User: The target is the archaeal molybdopterin synthase sulfur carrier subunit: MVKVKLFANFREIVGSKEIEVNVKSVKELLDLLVKDHPKLKDHFSGDKIKEYVHIMINGKIVDDLNVGLKQNDVVAIFPPVSGG
The starting antibody Fv is: VH: DVQLQESGPSLVKPSQTLSLTCSVTGDSITKGHLSWIRKFPGNRLEYMGYVNPLGKIYYNPSLKSRISITRDTSKNQYYLDLNSVTTEDTATYYCANRGDAYWGQGTLVTVSA VL: DIVLTQSPATLSVTPGNSVSLSCRASQSVDMELHWYQQKSHESPRLLIKFAALRESGIPSRFSGSGSGTDFTLSINSVETEDFGMYFCQQDDDHPYTFGGGTKLEIK

Here is the predicted structure of the unmutated complex.
């Protein structure tokens, strides 16, 4: 399972600060999130994200959405400030 | 780029309603965070309230019986109403959008008899 | 309400020197802490989001660090254009709150 931390408006859209999911890449994670929460499509899909969206794996920024995810990885997804 | 402009009266009498408009260009207000923030004399900032991306409204509890935030998506505008003002409501009022990354220039509202 | 305590209230610095500004939260806000600059007669300008992420267009001399309750804004080699007010803001819990500010002024 991968732990996903959600902040600000992403937390409000998803309804939780944290979720656990079984995905093998950042691309799969983003696709799952958009499927479950369509409002997130304005910010990302599995093949692109808006420039103001930042993704960290285990505290490190990633630029490549095809990056693989392992058991117990922690992914943080940052929106614009204050829900934007 | 996104631009915000506050408009409304600069002088309001005590006990009246303060009404402000935020006009937004360069993006749709239906997709974003829509907030009102004010700055008091002496550099204290207060987050008054906002509309989240799901359309749910949050008010600062210190204002909850007096504040209303509404929007008109056809005009791409959103509004602040603050009822029963006192001189303590004298402040510069800002609207902000896109997660408070974009701010209007601010409008000074003075509450005075 | 989450109280954000900024220190010092005023910080005097000679241009070219580096400074650090502190923001302490009364309870954990995780990484939901943001830094704004406000110069005289201007609107607040977002500098740092989520404790450490520099907003687009912000000079690299600005950096942020911290999580939980203790946060720092660092300005490496202060320039004359950097003087003004600096505010931290949290959006972890309602109501969202600002710190009282730090005034950065010329020494």
């Amino acid at each position: 399972m991968v732990k996903v931390k959600l902040f600000a408006n992403f937390r409000e859209i998803v309804g939780s600060k944290e979720i656990e999911v079984n995905v093998k890449s950042v691309k799969e994670l983003l696709d799952l999130l958009v499927k479950d929460h369509p409002k997130l499509k304005d910010h990302f899909s599995g093949d692109k994200i808006k420039e103001y969206v930042h993704i960290m794996i285990n505290g490190k920024i990633v630029d490549d959405l095809n990056v693989g995810l392992k058991q117990n990885d922690v992914v943080a997804i940052f929106p614009p400030v204050s829900g934007g | 780029d996104v631009q915000l402009q506050e408009s409304g009266p600069s002088l309001v009498k005590p006990s009246q309603t303060l009404s402000l408009t935020c006009s937004v260009t360069g993006d749709s207000i239906t997709k974003g965070h829509l907030s009102w923030i004010r700055k008091f004399p002496g550099n204290r900032l207060e987050y008054m309230g906002y509309v989240n991306p799901l359309g749910k409204i949050y008010y600062n509890p210190s204002l909850k019986s007096r504040i209303s935030i509404t929007r008109d998506t056809s005009k791409n505008q959103y509004y602040l109403d603050l009822n029963s003002v006192t001189t303590e409501d004298t402040a510069t009022y800002y609207c902000a959008n896109r997660g408070d990354a974009y701010w209007g220039q601010g409008t000074l509202v003075t509450v005075s008899a | 309400d989450i109280v954000l305590t900024q220190s010092p209230a005023t910080l005097s610095v000679t241009p070219g020197n580096s400074v650090s500004l502190s923001c302490r939260a009364s309870q954990s806000v995780d990484m939901e802490l943001h830094w704004y600059q406000q110069k005289s007669h201007e609107s607040p300008r977002l500098l740092i989001k989520f404790a450490a992420l520099r907003e687009s267009g912000i000079p690299s001399r600005f950096s942020g660090s911290g999580s939980g309750t203790d946060f720092t804004l660092s300005i490496n080699s202060v320039e004359t254009e950097d003087f003004g007010m600096y505010f931290c803001q949290q959006d972890d819990d309602h109501p969202y709150t600002f710190g009282g500010g730090t005034k950065l002024e010329i020494k």

Where do they meet?

Model: The light chain covers the target's Phe7, Ala8, Phe78, Pro79 and Val81, with acidic residues reaching Lys5, Arg11 and Lys17. Heavy CDR-H2 meets the target's helical Asn9, Glu12 and Ile13. Numbering is sequential along each chain. All structures and outcomes here are model predictions, untested by experiment.

User: Is binding lost with heavy N52S?

Model: Yes, predicted binding declines. Asn52 in CDR-H2 hydrogen-bonds to the target's Glu12, and shorter serine may not reach it, though the mutant's pose is too uncertain to tell. The starting design remains the baseline.

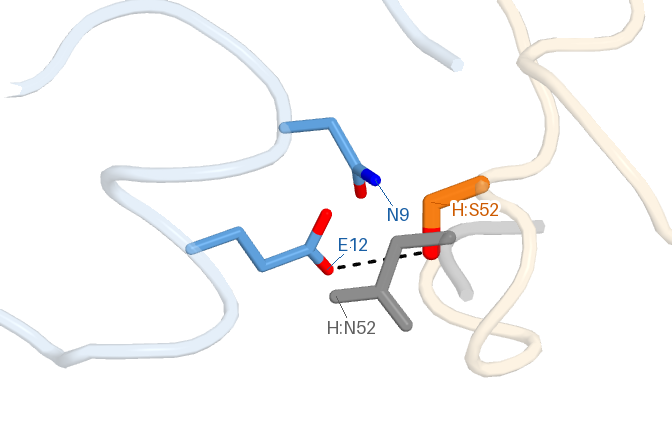
Heavy N52S beside target Asn9 and Glu12, with the old side chain gray, the new one orange and target residues blue. Here and below, any dashes link polar atoms that lie close in one sampled model; the text goes by what most predictions agree on, which may be fewer bonds.

User: Any binding penalty from heavy L54W and R98M with light D30N and F50Y?

Model: Yes, a large predicted penalty, and no reliable pose. In the baseline, heavy Leu54 rests against the target's Ile13 and Lys39, while heavy Arg98 only grazes the target. Light Asp30 salt-bridges to target Lys5, and light Phe50 covers the hydrophobic patch around Phe7 and Phe78. Added bulk, lost charge or a buried hydroxyl could each hurt.

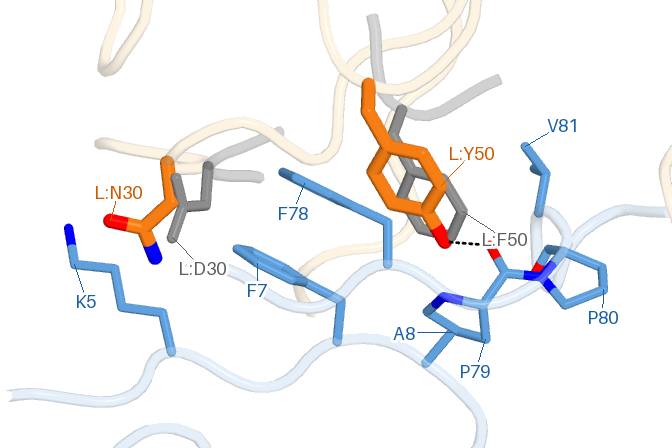
Light F50Y and D30N near target Lys5, Phe7, Phe78 and Val81.

User: How does a mutant with heavy P53I and A101V plus light M31F and L53F fare against the baseline?

Model: It fares better in the predictions and becomes the baseline. Heavy Ile53 keeps proline's contacts with target Asn9 and Ile13, and heavy Val101 newly touches Ser82. Light Phe31 adds target Phe7 to its Phe78 contact, while light Phe53 extends from His54 and Phe78 to Met56 and Ile61. The pose shifts, and heavy Asn52 and light Tyr96 lose their hydrogen bonds to Glu12. Broader hydrophobic coverage plausibly helps, but no swap can be credited alone.

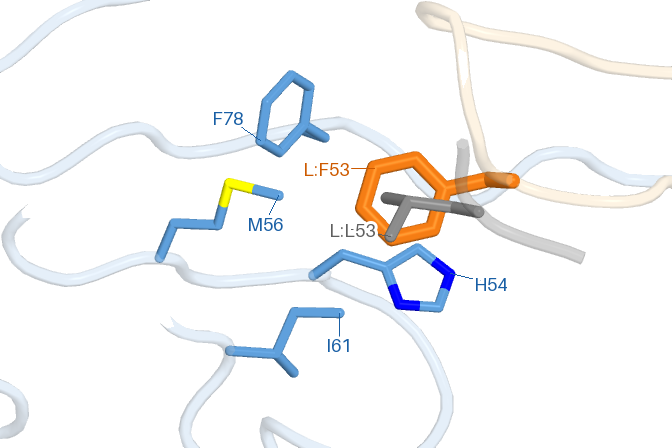
Light L53F with target His54, Met56, Ile61 and Phe78.

User: How does light D91G alter recognition of the target?

Model: Predicted recognition improves, so the swap is kept. This CDR-L3 position hydrogen-bonds to target Arg11 through the backbone, which glycine preserves. Heavy Gly99, light His34 and light Phe50 gain contacts with target Ser82. Removing a carboxylate with no salt-bridge partner on the target may let the surfaces settle together.

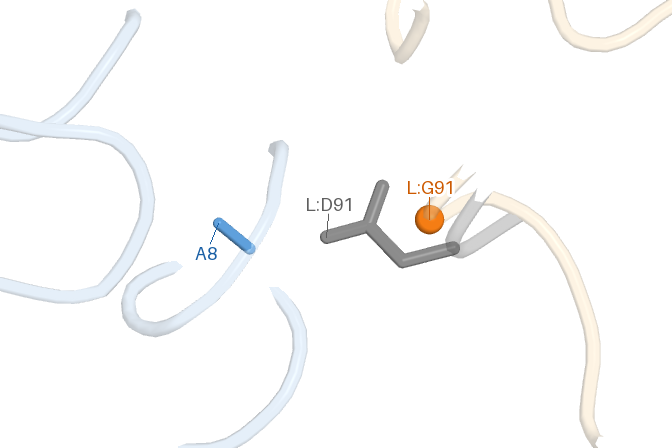
Light D91G near target Ala8.

User: Is binding lost with heavy Y50M, N52G and I53F plus light D30E?

Model: Yes, predicted binding declines sharply. Heavy Met50 loses tyrosine's hydrogen bond and packing with target Glu12, and Gly52 hardly reaches that residue. Heavy Phe53 keeps Asn9 but trades Ile13 for Glu12, while light Glu30 retains the Lys5 salt bridge and loses Phe7. Stripping polar side chains from around Glu12 may be costly despite new backbone hydrogen bonds to it, though the swaps cannot be separated.

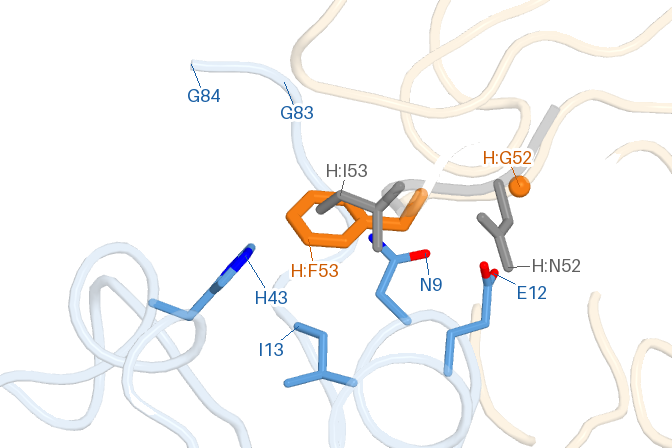
Heavy I53F and N52G near target Asn9, Glu12 and Ile13.

User: Any penalty from heavy I53F and R98W with light E32Y and F50Y?

Model: Yes, a large one is predicted, and the mutant cannot be placed with confidence. Light Glu32 in the baseline touches target Phe7, hydrogen-bonds to the Ala8 backbone and pairs with Arg11, a charge pairing tyrosine cannot make. Larger side chains might also crowd heavy 53 at the target's helix, heavy 98 near Val81 or light 50 on the hydrophobic patch.

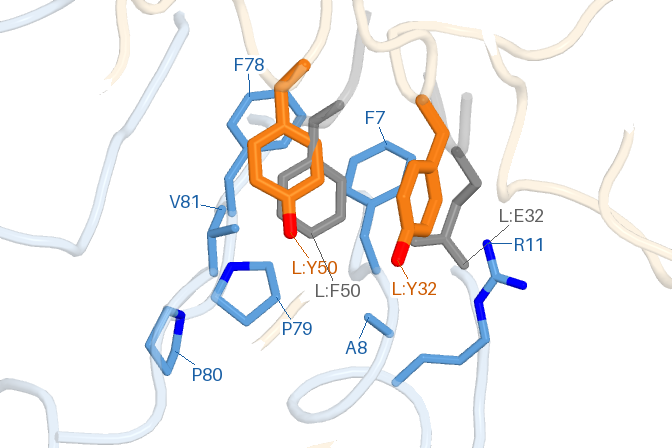
Light F50Y and E32Y with target Phe7, Ala8, Arg11 and Phe78.

User: Briefly, how does light H94R compare with the baseline?

Model: It fares about equally in the model and is not kept. His94 in CDR-L3 has no stable target contact, whereas arginine salt-bridges to target Glu12. Heavy Asn52 regains its Glu12 hydrogen bond, but the Ser82 contacts go, so gains and losses may cancel.

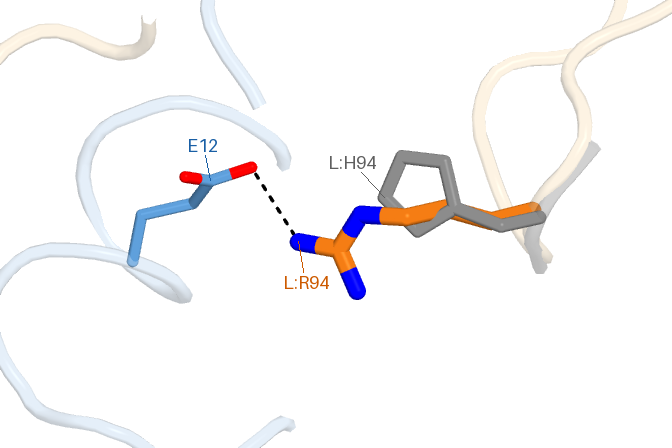
Light H94R beside target Glu12.

User: How do heavy L54Y and G99D with light F31S and F50Y alter recognition?

Model: Predicted recognition worsens greatly, leaving no dependable pose. Serine removes the light Phe31 ring from target Phe7 and Phe78, and aspartate adds charge where the heavy Gly99 backbone bonds to Ser82. The tyrosines add bulk and polarity where heavy Leu54 and light Phe50 make nonpolar contacts. Which change matters most is unresolved.

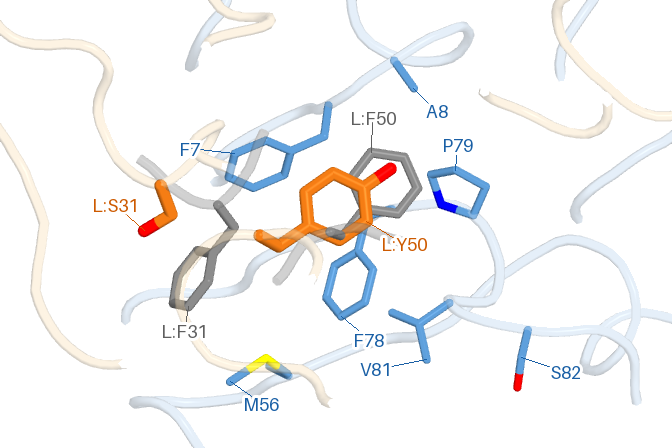
Light F50Y and F31S near target Phe7, Phe78, Pro79 and Val81.

User: Is binding lost with heavy G99L?

Model: No, predicted binding is roughly preserved, and the baseline stays. This CDR-H3 position exchanges its backbone hydrogen bond to target Ser82 for packing against Ala8, Asn9 and Pro79. The pose shifts, bringing light Glu55 against Val81 and Ser82 as light His34 and Phe50 leave Ser82. Leucine seems to rearrange the fit without improving it.

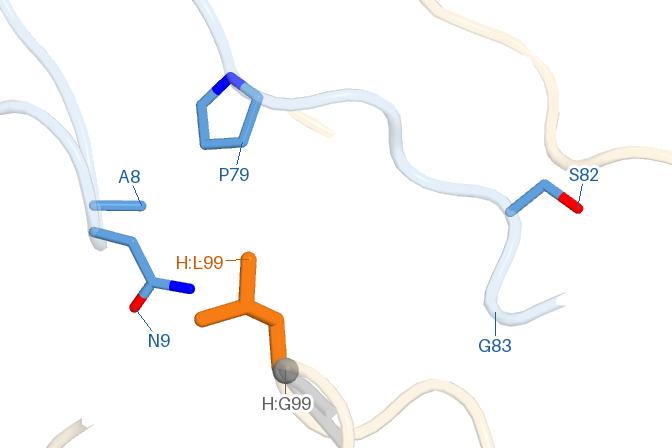
Heavy G99L with target Ala8, Asn9, Pro79 and Ser82.

User: Any binding penalty from light A52L?

Model: None; the model predicts a bonus, making this mutant the baseline. Ala52 in CDR-L2 makes no lasting target contact, but leucine reaches target Met56, a suitably nonpolar partner that probably explains the gain. Light Asp30 adds contact with Lys5, and light Glu32 and Asp92 with Arg11. The Ser82 contacts disappear, suggesting they are dispensable.

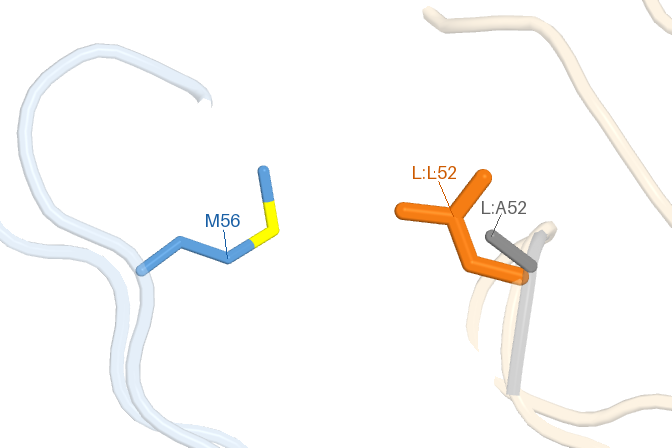
Light A52L beside target Met56.

User: How does light H94R fare against this baseline?

Model: It is predicted to fare about equally, so histidine stays. Arginine again creates a salt bridge to target Glu12 and restores the heavy Asn52 hydrogen bond, while light Glu32 loses its packing on Arg11. The charge pair may barely repay the cost of displacing water.

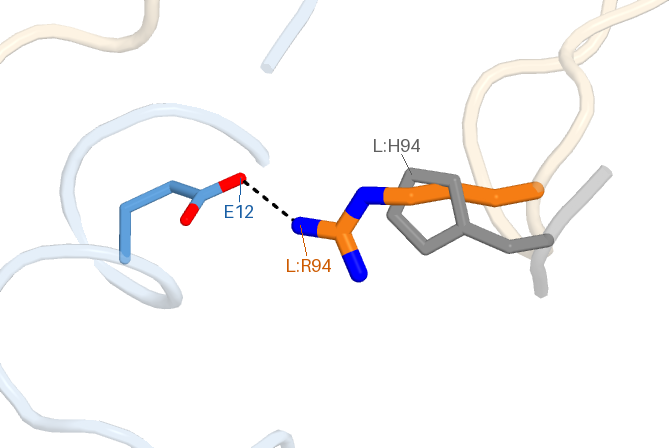
Light H94R with target Glu12.

User: How does light F53E alter recognition?

Model: Predicted recognition worsens, and the swap is dropped. Phe53 lies against target His54, Ile61 and Phe78; glutamate hydrogen-bonds to His54 but gives up the hydrophobic partners. Neighboring light Leu52 also loses Met56. New hydrogen bonds, including those from CDR-L3 to Arg11, apparently cannot replace that nonpolar coverage.

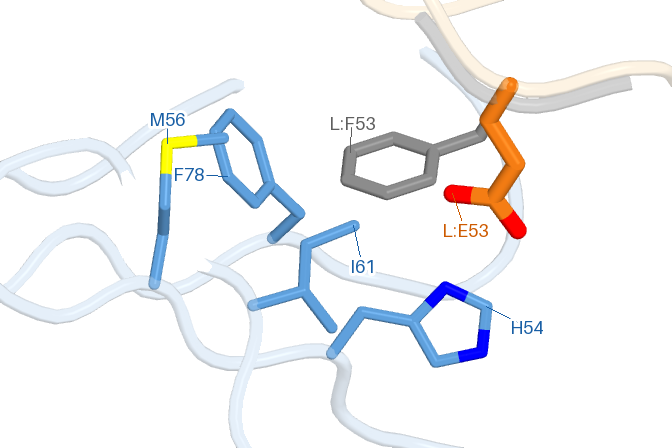
Light F53E with target His54, Met56, Ile61 and Phe78.

User: Is binding lost with heavy Y50L plus light F50I, L52S and Y96D?

Model: Yes, predicted binding falls steeply, and the pose is unreliable. Leucine cannot make heavy Tyr50's hydrogen bond to target Glu12, and light Asp96 puts negative charge where tyrosine brushes that same acid. Light Ile50 removes the ring covering Phe7 and Phe78, and Ser52 removes the leucine that reaches Met56. Any of these could contribute.

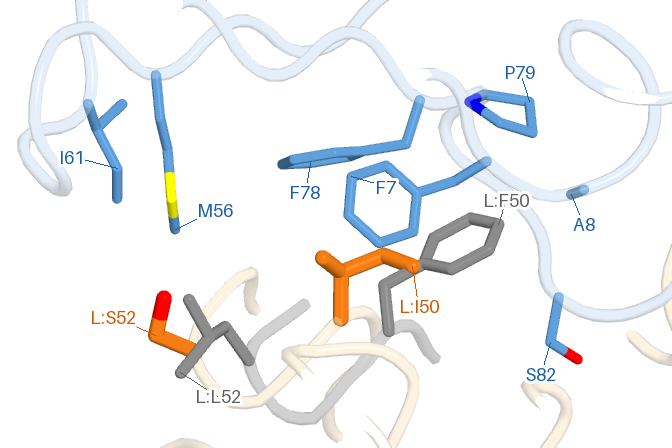
Light F50I and L52S near target Phe7, Met56, Phe78 and Pro79.

User: Any penalty from light F31V?

Model: Yes, a penalty is predicted, so phenylalanine stays. Valine at this CDR-L1 position still touches target Phe7 and Phe78, but probably covers their rings less fully. Packing also lapses between light Leu52 and Met56, Asp30 and Lys5, and Glu32 and Arg11, suggesting that the ring helps seat both loops.

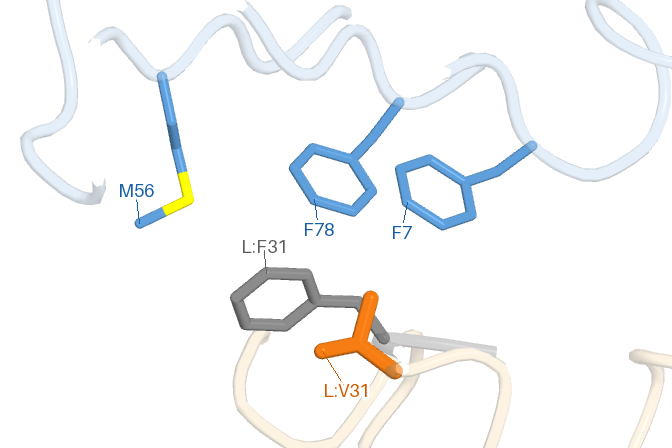
Light F31V with target Phe7, Met56 and Phe78.

User: How does the light D93E mutant compare with the baseline?

Model: It fares about equally in the predictions and is not kept. Asp93 has no persistent target contact, while longer glutamate salt-bridges to target Lys17. Light Asp92 already pairs with that lysine, which may leave little to gain.

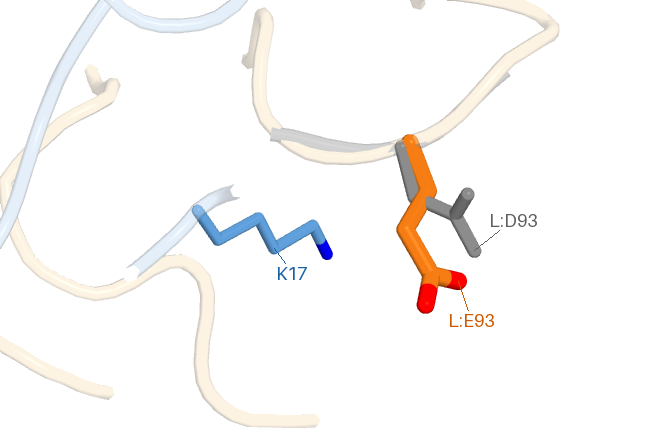
Light D93E beside target Lys17.

User: Which design is best overall?

Model: The one combining heavy P53I and A101V with light M31F, A52L, L53F and D91G. It is predicted to bind far better than the start, with a confidently modelled interface.

Its sequence is: VH: DVQLQESGPSLVKPSQTLSLTCSVTGDSITKGHLSWIRKFPGNRLEYMGYVNILGKIYYNPSLKSRISITRDTSKNQYYLDLNSVTTEDTATYYCANRGDVYWGQGTLVTVSA VL: DIVLTQSPATLSVTPGNSVSLSCRASQSVDFELHWYQQKSHESPRLLIKFALFRESGIPSRFSGSGSGTDFTLSINSVETEDFGMYFCQQGDDHPYTFGGGTKLEIK

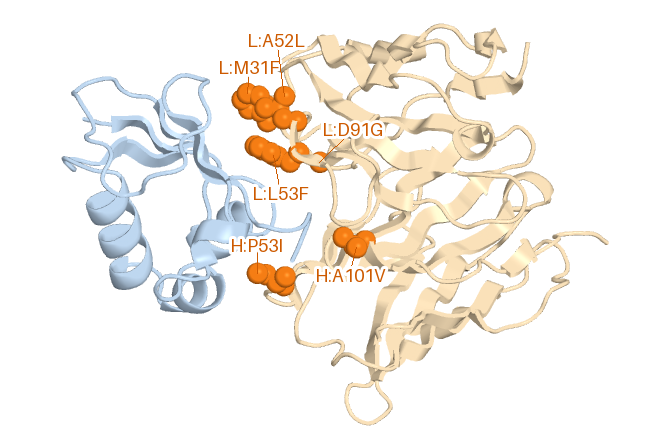
The whole final complex, with the target pale blue, the binder pale orange and side chains that differ from the start as orange spheres.

User: What does this target want from a binder?

Model: The predictions favor broad hydrophobic coverage of the target's Phe7, Met56, Ile61 and Phe78. Single swaps support phenylalanine at light 31 and 53 and leucine at light 52. Light Phe50 sits centrally, and every mutant replacing it fares far worse, though always alongside other swaps.

Around that patch, the favored design has acids at light 30 and 92 for target Lys5, Arg11 and Lys17, light Glu32 for the Ala8 backbone, and glycine at light 91. On the heavy chain, polar Tyr50 and Asn52 face target Glu12, while aliphatic Ile53 meets Asn9 and Ile13, and Leu54 meets Lys39.

The predictions argue against shrinking light 31, putting an acid at light 53 or shortening heavy Asn52 to serine. Extra salt bridges from light 93 or 94 bring no clear predicted gain.